# Designing a Minibinder for an Outer Membrane β-Barrel Protein

The target was an outer membrane protein β-barrel domain-containing protein from Alphaproteobacteria.

Target sequence: MTGKLALITTVSMLAAGSALAQSSGNWTGFYGGAQIGYADIDTNLSGVNGDGAIGGIILGYDYDLGDWVVGGGFDYDWANIDLSSAATVEKVWRIKARAGYKVNPQGLLYGTAGYADADTDNLGSDNGWFIGAGYEQIVAPNISVGGELLYHEFDDFNSSGVDVDATTLQLRVAYRF

Starting binder sequence: DEKMKANRKFFRALMRAVVESLDSEKEREKFKFIVKLMLSFLEIPIEIYKDTDEQQYKTAKMMYEVAEEILEELN

A model of the two together, with the target as the first chain:
């Protein structure tokens, strides 16, 4: 093997590896913004369900690991979703964690899970958990846009014997500080 | 600078939107707990970035100051 061929091969591999290893911008930092979407809410009581618009503010922090990003966040959503005549869901907030993989220089495919709390006008409030997935795209130096699909479970809501399941699909827009 | 002033105003607006929507003492206590968690979390980037990343440090400090203001309003 001649030295020229070995050098050319080595430089080519380093260039390809560098291009493949180069992640898009630095996701590390704080972000804040808003989200809006739709919620579908079911309960274990026949005929007690509802759907409607939901949206609010988002806050979070991401740490860029190179190919992966991990982070935490807080959502505070407002809604006006009637569950038949039994209750109206008015507010949902979440403490969330996420982890994702950069599928391109500015795009993040991620999973998320955490703690949720829902407030109603008649059934009071209680907590639960959620799990979901999303995609977020940096579209300008300090702005990202994404979508997020979450499934929430609130068992025995406020000791009422009512189990509440909620699925949300939301568009998210964030300013990255 | 001008960017940091805008960032502070924006973050404060997000926090105030939540505060103004709180309708009960129960809701206030829940958000108060969340703000205390935010303050505790923010101590980490403040200390880590103090001498290594001026932008992250300044942002974390700004958020800490706003969160303190919000906590005082909730008391």
């Amino acid at each position: 093997m001649t030295g020229k061929l070995a050098l050319i091969t080595t430089v080519s591999m380093l260039a390809a590896g560098s291009a493949l290893a180069q992640s898009s911008g630095n996701w590390t930092g704080f972000y804040g913004g808003a989200q809006i979407g739709y919620a579908d809410i079911d309960t274990n009581l026949s005929g007690v369900n509802g759907d409607g618009a939901i949206g609010g503010i988002i806050l979070g922090y991401d740490y860029d690991l190179g190919d992966w990003v991990v982070g935490g966040g807080f959502d505070y959503d407002w809604a006006n979703i009637d569950l038949s005549s039994a209750a109206t869901v008015e507010k949902v907030w979440r403490i969330k964690a996420r982890a994702g993989y950069k599928v391109n220089p500015q795009g993040l495919l991620y999973g998320t899970a955490g703690y949720a709390d829902a407030d109603t006008d008649n059934l009071g409030s209680d907590n639960g958990w959620f799990i979901g997935a999303g995609y977020e795209q940096i579209v300008a130096p300090n702005i990202s846009v994404g979508g997020e699909l979450l499934y929430h479970e609130f068992d025995d809501f406020n000791s009422s014997g009512v189990d509440v399941d909620a699925t949300t699909l939301q568009l998210r827009v964030a300013y990255r500080f | 600078d001008e960017k940091m002033k805008a960032n502070r105003k924006f973050f404060r607006a997000l926090m105030r939107a939540v505060v103004e929507s709180l309708d009960s003492e129960k809701e206030r206590e829940k958000f108060k707990f969340i703000v205390k968690l935010m303050l505790s979390f923010l101590e980490i980037p403040i200390e880590i970035y103090k001498d290594t990343d001026e932008q992250q440090y300044k942002t974390a400090k700004m958020m800490y100051e706003v969160a303190e203001e919000i906590l005082e309003e909730l008391n």

All structures here are computer models, and each binding outcome is a prediction drawn from them rather than a measurement.

## Side chains along the three helices

The first variant changed Ile48 to Leu in the binder's second helix and came out behind the starting design in the prediction. Neither side chain made a steady contact with the target, so the interface offered no explanation. The starting design remained the reference, the best design so far, on which each new variant was built.

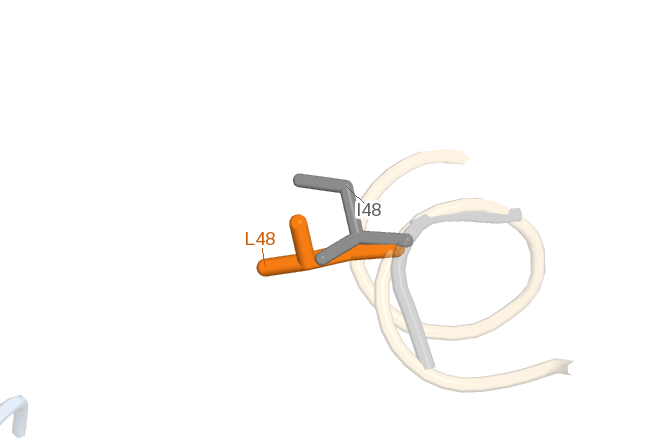
Ile48 to Leu, with the old binder overlaid on the new pose, the old side chain gray and the new one orange; target residues, blue in the close-ups, are too distant to appear here. Each close-up shows one of several predicted models, with close polar atoms joined by dashes; the text goes by what most predictions agree on, which may be fewer bonds.

Mutating Ser21 to Ile in the first helix was predicted to destabilize the complex severely. The serine had rested against target Trp78 and hydrogen-bonded to it, while also forming a backbone hydrogen bond with target Lys91. With isoleucine, the binder could not be placed reliably. The loss of the hydroxyl and the added branched bulk were both plausible causes.

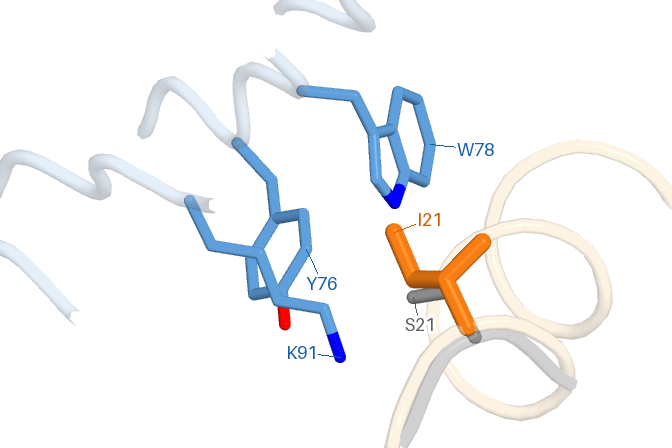
Ser21 to Ile, overlaid on the reference pose, with target Tyr76, Trp78 and Lys91.

A variant combining Ala17 to Phe and Met63 to Phe underperformed badly in silico. Ala17, in the first helix, had only grazed target Trp78, whereas Met63, in the third, had lain against target Phe30 and Phe177. The variant had no dependable binding pose. Either rigid ring might have crowded the interface, but their effects could not be separated.

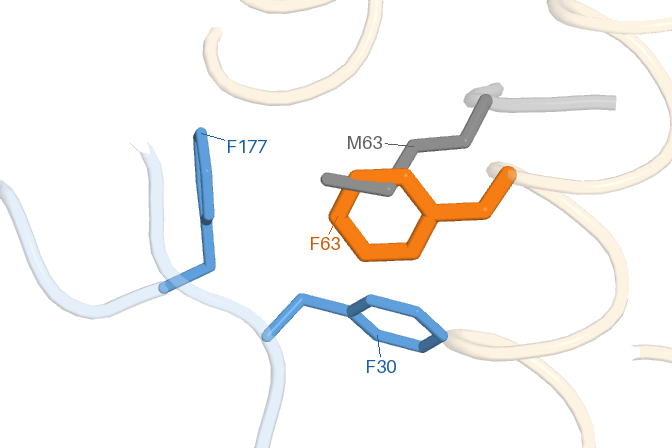
Met63 to Phe, with target Phe30 and Phe177.

## The first helix near target Gly32

Changing Phe10 to Trp was predicted to be very harmful. The binder's phenyl ring had covered target Gly32 and touched Tyr175 and Phe177. Because glycine has no side chain, it can leave a hollow on a β-sheet for a ring to occupy. The tryptophan variant yielded no trustworthy arrangement, suggesting that its larger indole did not fit this space.

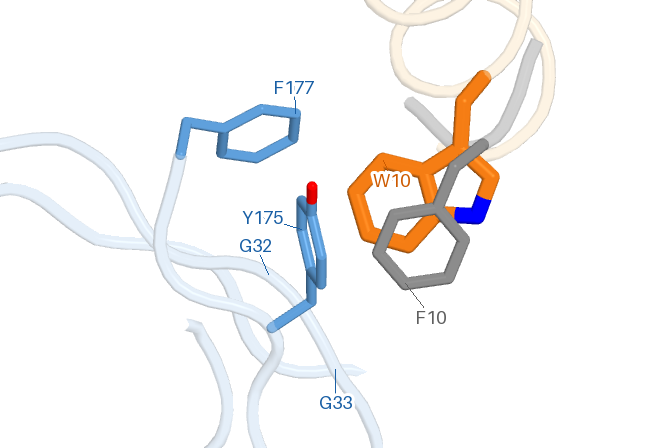
Phe10 to Trp, with target Gly32, Gly33, Tyr175 and Phe177.

One helical turn along, Leu14 to Ile came out far behind in the prediction. Leucine had contacted target Gly32 and Ile57; isoleucine kept both and also reached Leu59, so lost contacts did not account for the result. Isoleucine branches closer to the backbone and favors helices less, which may have mattered more than the extra reach.

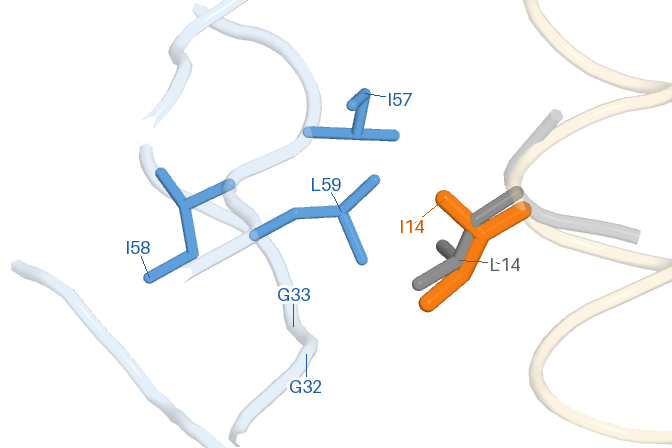
Leu14 to Ile, with target Gly32, Gly33, Ile57, Ile58 and Leu59.

Leu14 to Tyr also underperformed by a wide margin in silico. With a large ring and a polar hydroxyl replacing the leucine that had sat against target Gly32 and Ile57, the binder's position became uncertain. Together, the two substitutions suggested that this site required leucine's particular shape, and that hydrophobicity alone was not enough.

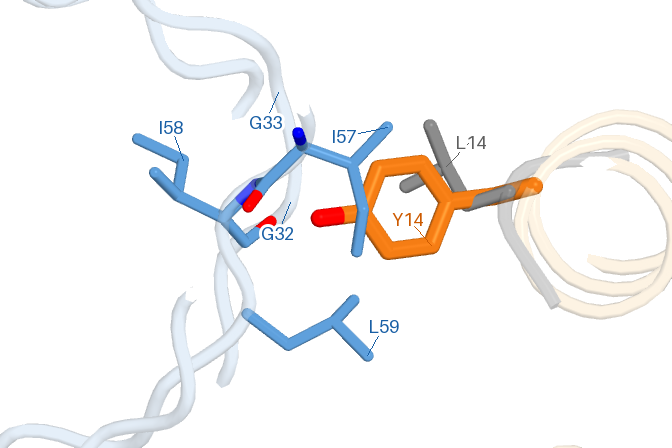
Leu14 to Tyr, overlaid on the reference pose, with target Gly32, Gly33, Ile57, Ile58 and Leu59.

## Around target Phe30 and Tyr61

In the third helix, Ala60 to Phe was predicted to destabilize the complex greatly. The alanine methyl group had nestled against target Phe30, and no reliable pose emerged once it was enlarged. An alanine in direct contact often marks a place where two surfaces approach closely, and there was probably no room for a ring.

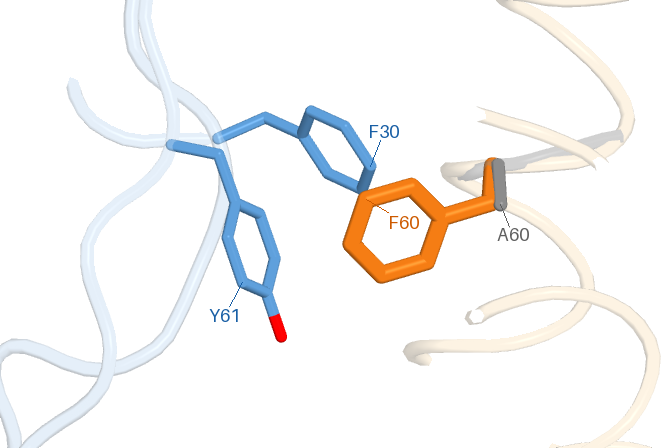
Ala60 to Phe, overlaid on the reference pose, with target Phe30 and Tyr61.

The pair Lys3 to Arg and Phe41 to Glu was predicted to be harmless, though it offered no advantage and was not kept. At the start of the first helix, lysine and arginine alike just brushed target Asn142 and Tyr175. In the second helix, Phe41 had leaned on target Tyr61, while glutamate found no lasting partner. That aromatic contact therefore appeared dispensable.

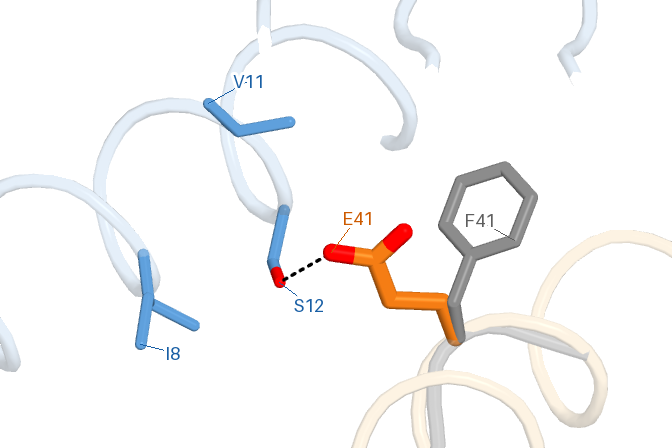
Phe41 to Glu, with the old binder overlaid on the new pose and target Ile8, Val11 and Ser12 drawn.

## Contacts toward both ends of the first helix

A variant carrying Asn7 to Asp and Glu25 to Lys came out ahead in the prediction. Like asparagine, the aspartate in the first helix hydrogen-bonded to target Tyr175 and lay against that residue and Phe177. Position 25, in the second helix, had no steady target contact in either form.

A carboxylate can be a stronger acceptor for a tyrosine hydroxyl than an amide is, which offered a possible explanation, although neither mutation was tested alone. Both were carried forward in the new reference.

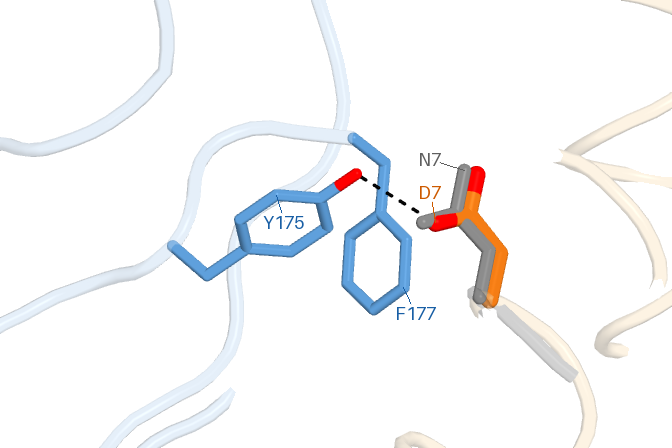
Asn7 to Asp, with target Tyr175 and Phe177.

Introducing Phe11 to Thr together with Glu27 to Val was predicted to be highly damaging. In the reference, Phe11 of the first helix touched target Leu59 and Phe177. Glu27 of the second helix lay along target Lys91 and formed a salt bridge with it, despite the nearby negative charge of target Asp119. The variant, which could not be positioned with confidence, had given up both a broad hydrophobic surface and a charge pair. Either loss might have been responsible.

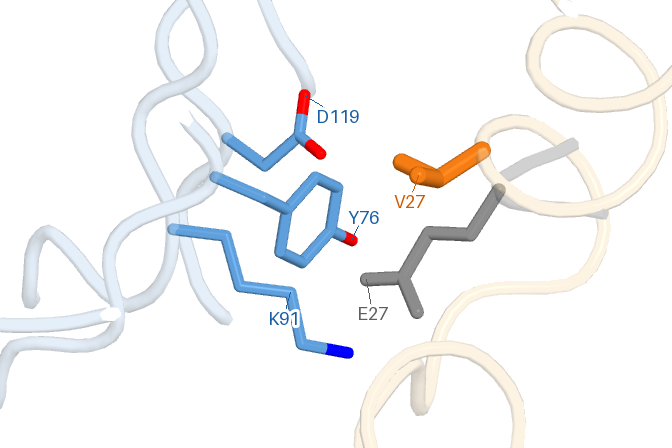
Glu27 to Val, overlaid on the reference pose, with target Tyr76, Lys91 and Asp119.

## The second helix and its neighbors

With Pro45 changed to Leu, the binder finished level with the reference in the prediction. Proline had touched target Phe30. Leucine kept that contact and extended to target Tyr61, against which binder Tyr49 now also settled. The added hydrophobic contact brought no computed benefit, and proline was retained.

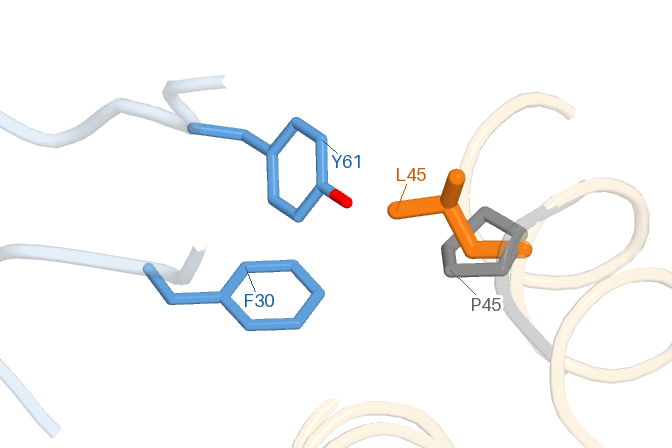
Pro45 to Leu, with target Phe30 and Tyr61.

The combination of Phe10 to Val and Ile34 to Phe fell far behind in silico. Valine still touched target Tyr175 and Phe177 but no longer reached Gly32. In the second helix, Phe34 kept isoleucine's contacts with target Phe74 and Trp93 and added Ile95. Elsewhere, binder Leu14 gained a contact with target Gly33, while binder Met38 lost its contact with Phe74.

If tryptophan had been too large at position 10, valine may have been too small. However, the new ring at position 34 could equally have disturbed the packing around Met38.

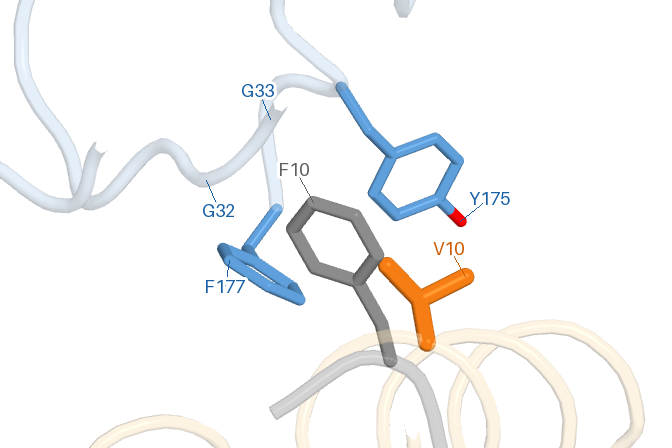
Phe10 to Val, with target Gly32, Gly33, Tyr175 and Phe177.

On its own, Glu27 to Asn was predicted to be severely destabilizing, and the model settled on no reliable binding mode. Asparagine is shorter than glutamate and uncharged, so it could not reproduce the salt bridge to target Lys91. Along with the earlier valine variant, this suggested that the attraction to Lys91 outweighed any repulsion from target Asp119.

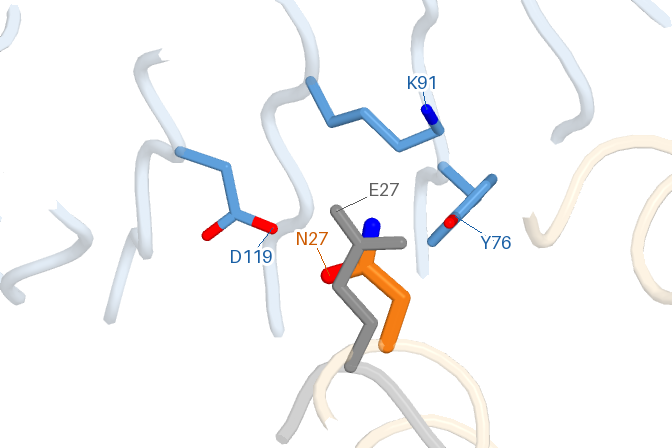
Glu27 to Asn, overlaid on the reference pose, with target Tyr76, Lys91 and Asp119.

## Hydrogen bonds to target Tyr175 and Tyr61

Reverting Asp7 to Asn while changing Glu72 to Ala underperformed the reference in silico. Asparagine preserved the hydrogen bond to target Tyr175 and the contacts with Tyr175 and Phe177, and position 72, in the third helix, had no steady target partner before or after. Both comparisons at position 7 had thus favored the design with aspartate, but each involved a second mutation, so the preference remained tentative.

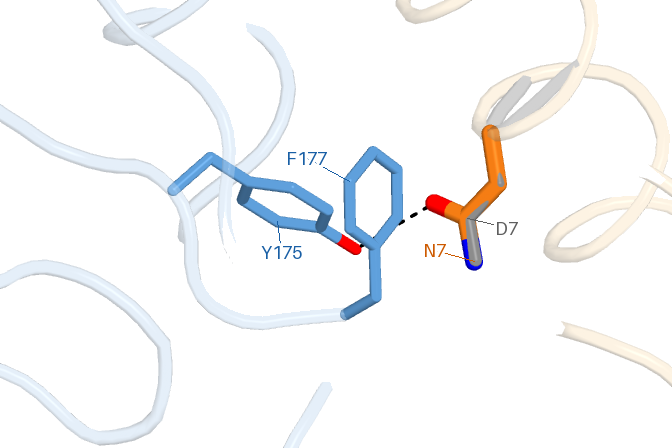
Asp7 to Asn, with the old binder overlaid on the new pose and target Tyr175 and Phe177 drawn.

Changing Tyr49 to His in the second helix was predicted to stabilize the complex. Histidine maintained the hydrogen bond to target Tyr61, and neighboring binder residues gained contacts: Pro45 with target Tyr61, and Ile48 with target Tyr63. The smaller ring may have let this part of the helix sit closer to the barrel while still satisfying its polar partner. This variant became the reference, with His49 joining Asp7 and Lys25.

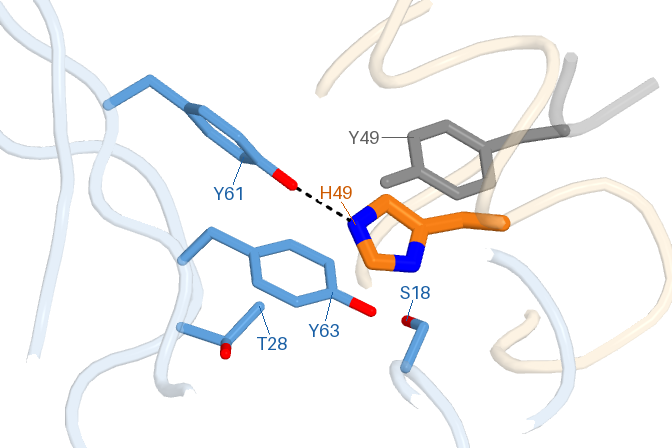
Tyr49 to His, with target Ser18, Thr28, Tyr61 and Tyr63.

## Near target Lys91 and Trp78

The variant with Asp23 to Thr and Leu42 to Ile performed about as well as the reference in silico and was not adopted. Asp23, in the loop after the first helix, had formed a salt bridge with target Lys91, which threonine merely skimmed. In the second helix, Ile42 touched target Phe30 as leucine had. Binder Lys30 lost its packing against target Asp117, and binder Thr59 drew away from target Phe30 and Phe177. These losses had little net effect, suggesting that Asp23 was a less important partner for Lys91 than Glu27.

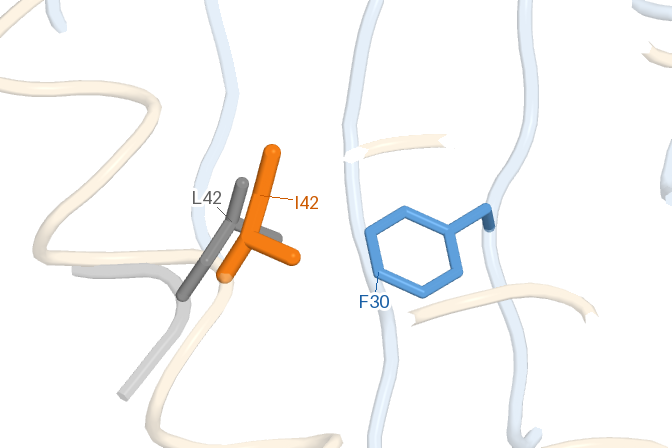
Leu42 to Ile, with target Phe30.

Phe11 to Leu paired with Ser21 to Gln was predicted to be harmful. Leucine held on to target Leu59 but lost Phe177, which binder Met62 now contacted. Glutamine kept the packing against target Trp78 and the backbone hydrogen bond to Lys91, but lacked serine's hydrogen bond to Trp78. Either change could have caused the decline, although the loss of that bond was consistent with the earlier Ser21 to Ile result.

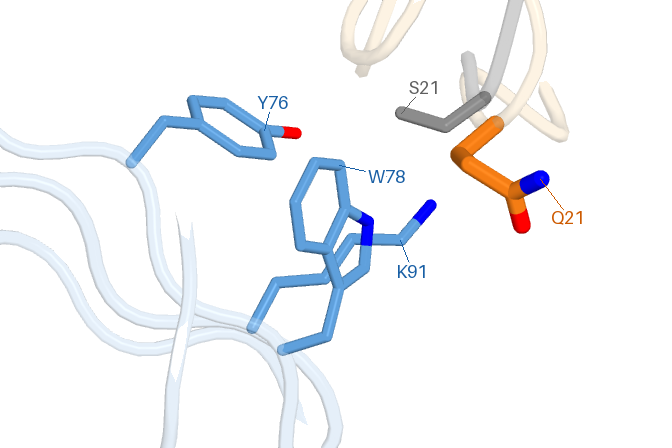
Ser21 to Gln, with target Tyr76, Trp78 and Lys91.

Combining Ala17 to Leu with Phe41 to Met was predicted to be neutral, and the reference was unchanged. Leu17 made only glancing contact with target Trp78, as alanine had, and with Ile57. Met41 gave up phenylalanine's contact with target Tyr61, while binder Leu37 gained one with target Ile95. Position 41 had again lost its ring without an evident cost, and position 17 appeared to have room for a moderately larger side chain.

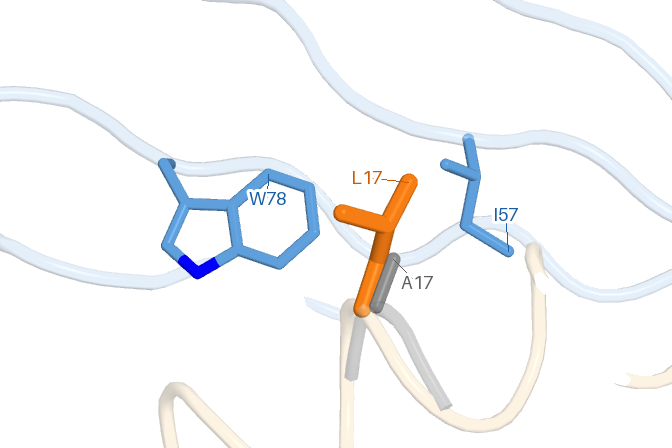
Ala17 to Leu, with target Ile57 and Trp78.

## What the target wants from a binder

The best design overall carried Asn7 to Asp, Glu25 to Lys and Tyr49 to His. It came out far ahead of the starting design in the prediction, and its interface was modeled with confidence.

Final binder sequence: DEKMKADRKFFRALMRAVVESLDSKKEREKFKFIVKLMLSFLEIPIEIHKDTDEQQYKTAKMMYEVAEEILEELN

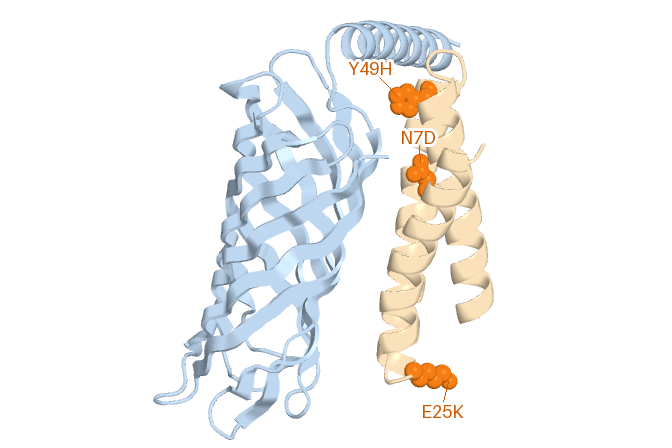
The whole final complex, with the target pale blue, the binder pale orange and the side chains that differ from the start as orange spheres.

The predictions favored closely fitted hydrophobic side chains against the barrel's strands. These were Phe10 and Leu14 over target Gly32, a small alanine at position 60 against target Phe30 and, less certainly, Phe11 against target Leu59 and Phe177. Binder Val18, Phe31, Ile34, Met38 and Met63 extended this surface in the model, but none was varied alone.

Among polar contacts, the predictions favored a glutamate at position 27 for target Lys91, a small hydroxyl side chain at 21 for Trp78, and histidine at 49 for Tyr61. Aspartate at 7, facing target Tyr175, was favored in the company of Lys25. Binder Lys30 formed salt bridges with target Asp117 and Asp119, though its contribution went untested.

The changes to avoid, according to the predictions, were larger rings at positions 10, 14 and 60, isoleucine at 14 or 21, and loss of the charge at 27. Positions 3, 23, 41, 42 and 45 tolerated the substitutions tried. Extra contacts did not by themselves improve predicted binding, which appeared to depend more on matching each side chain's shape and polarity to its site.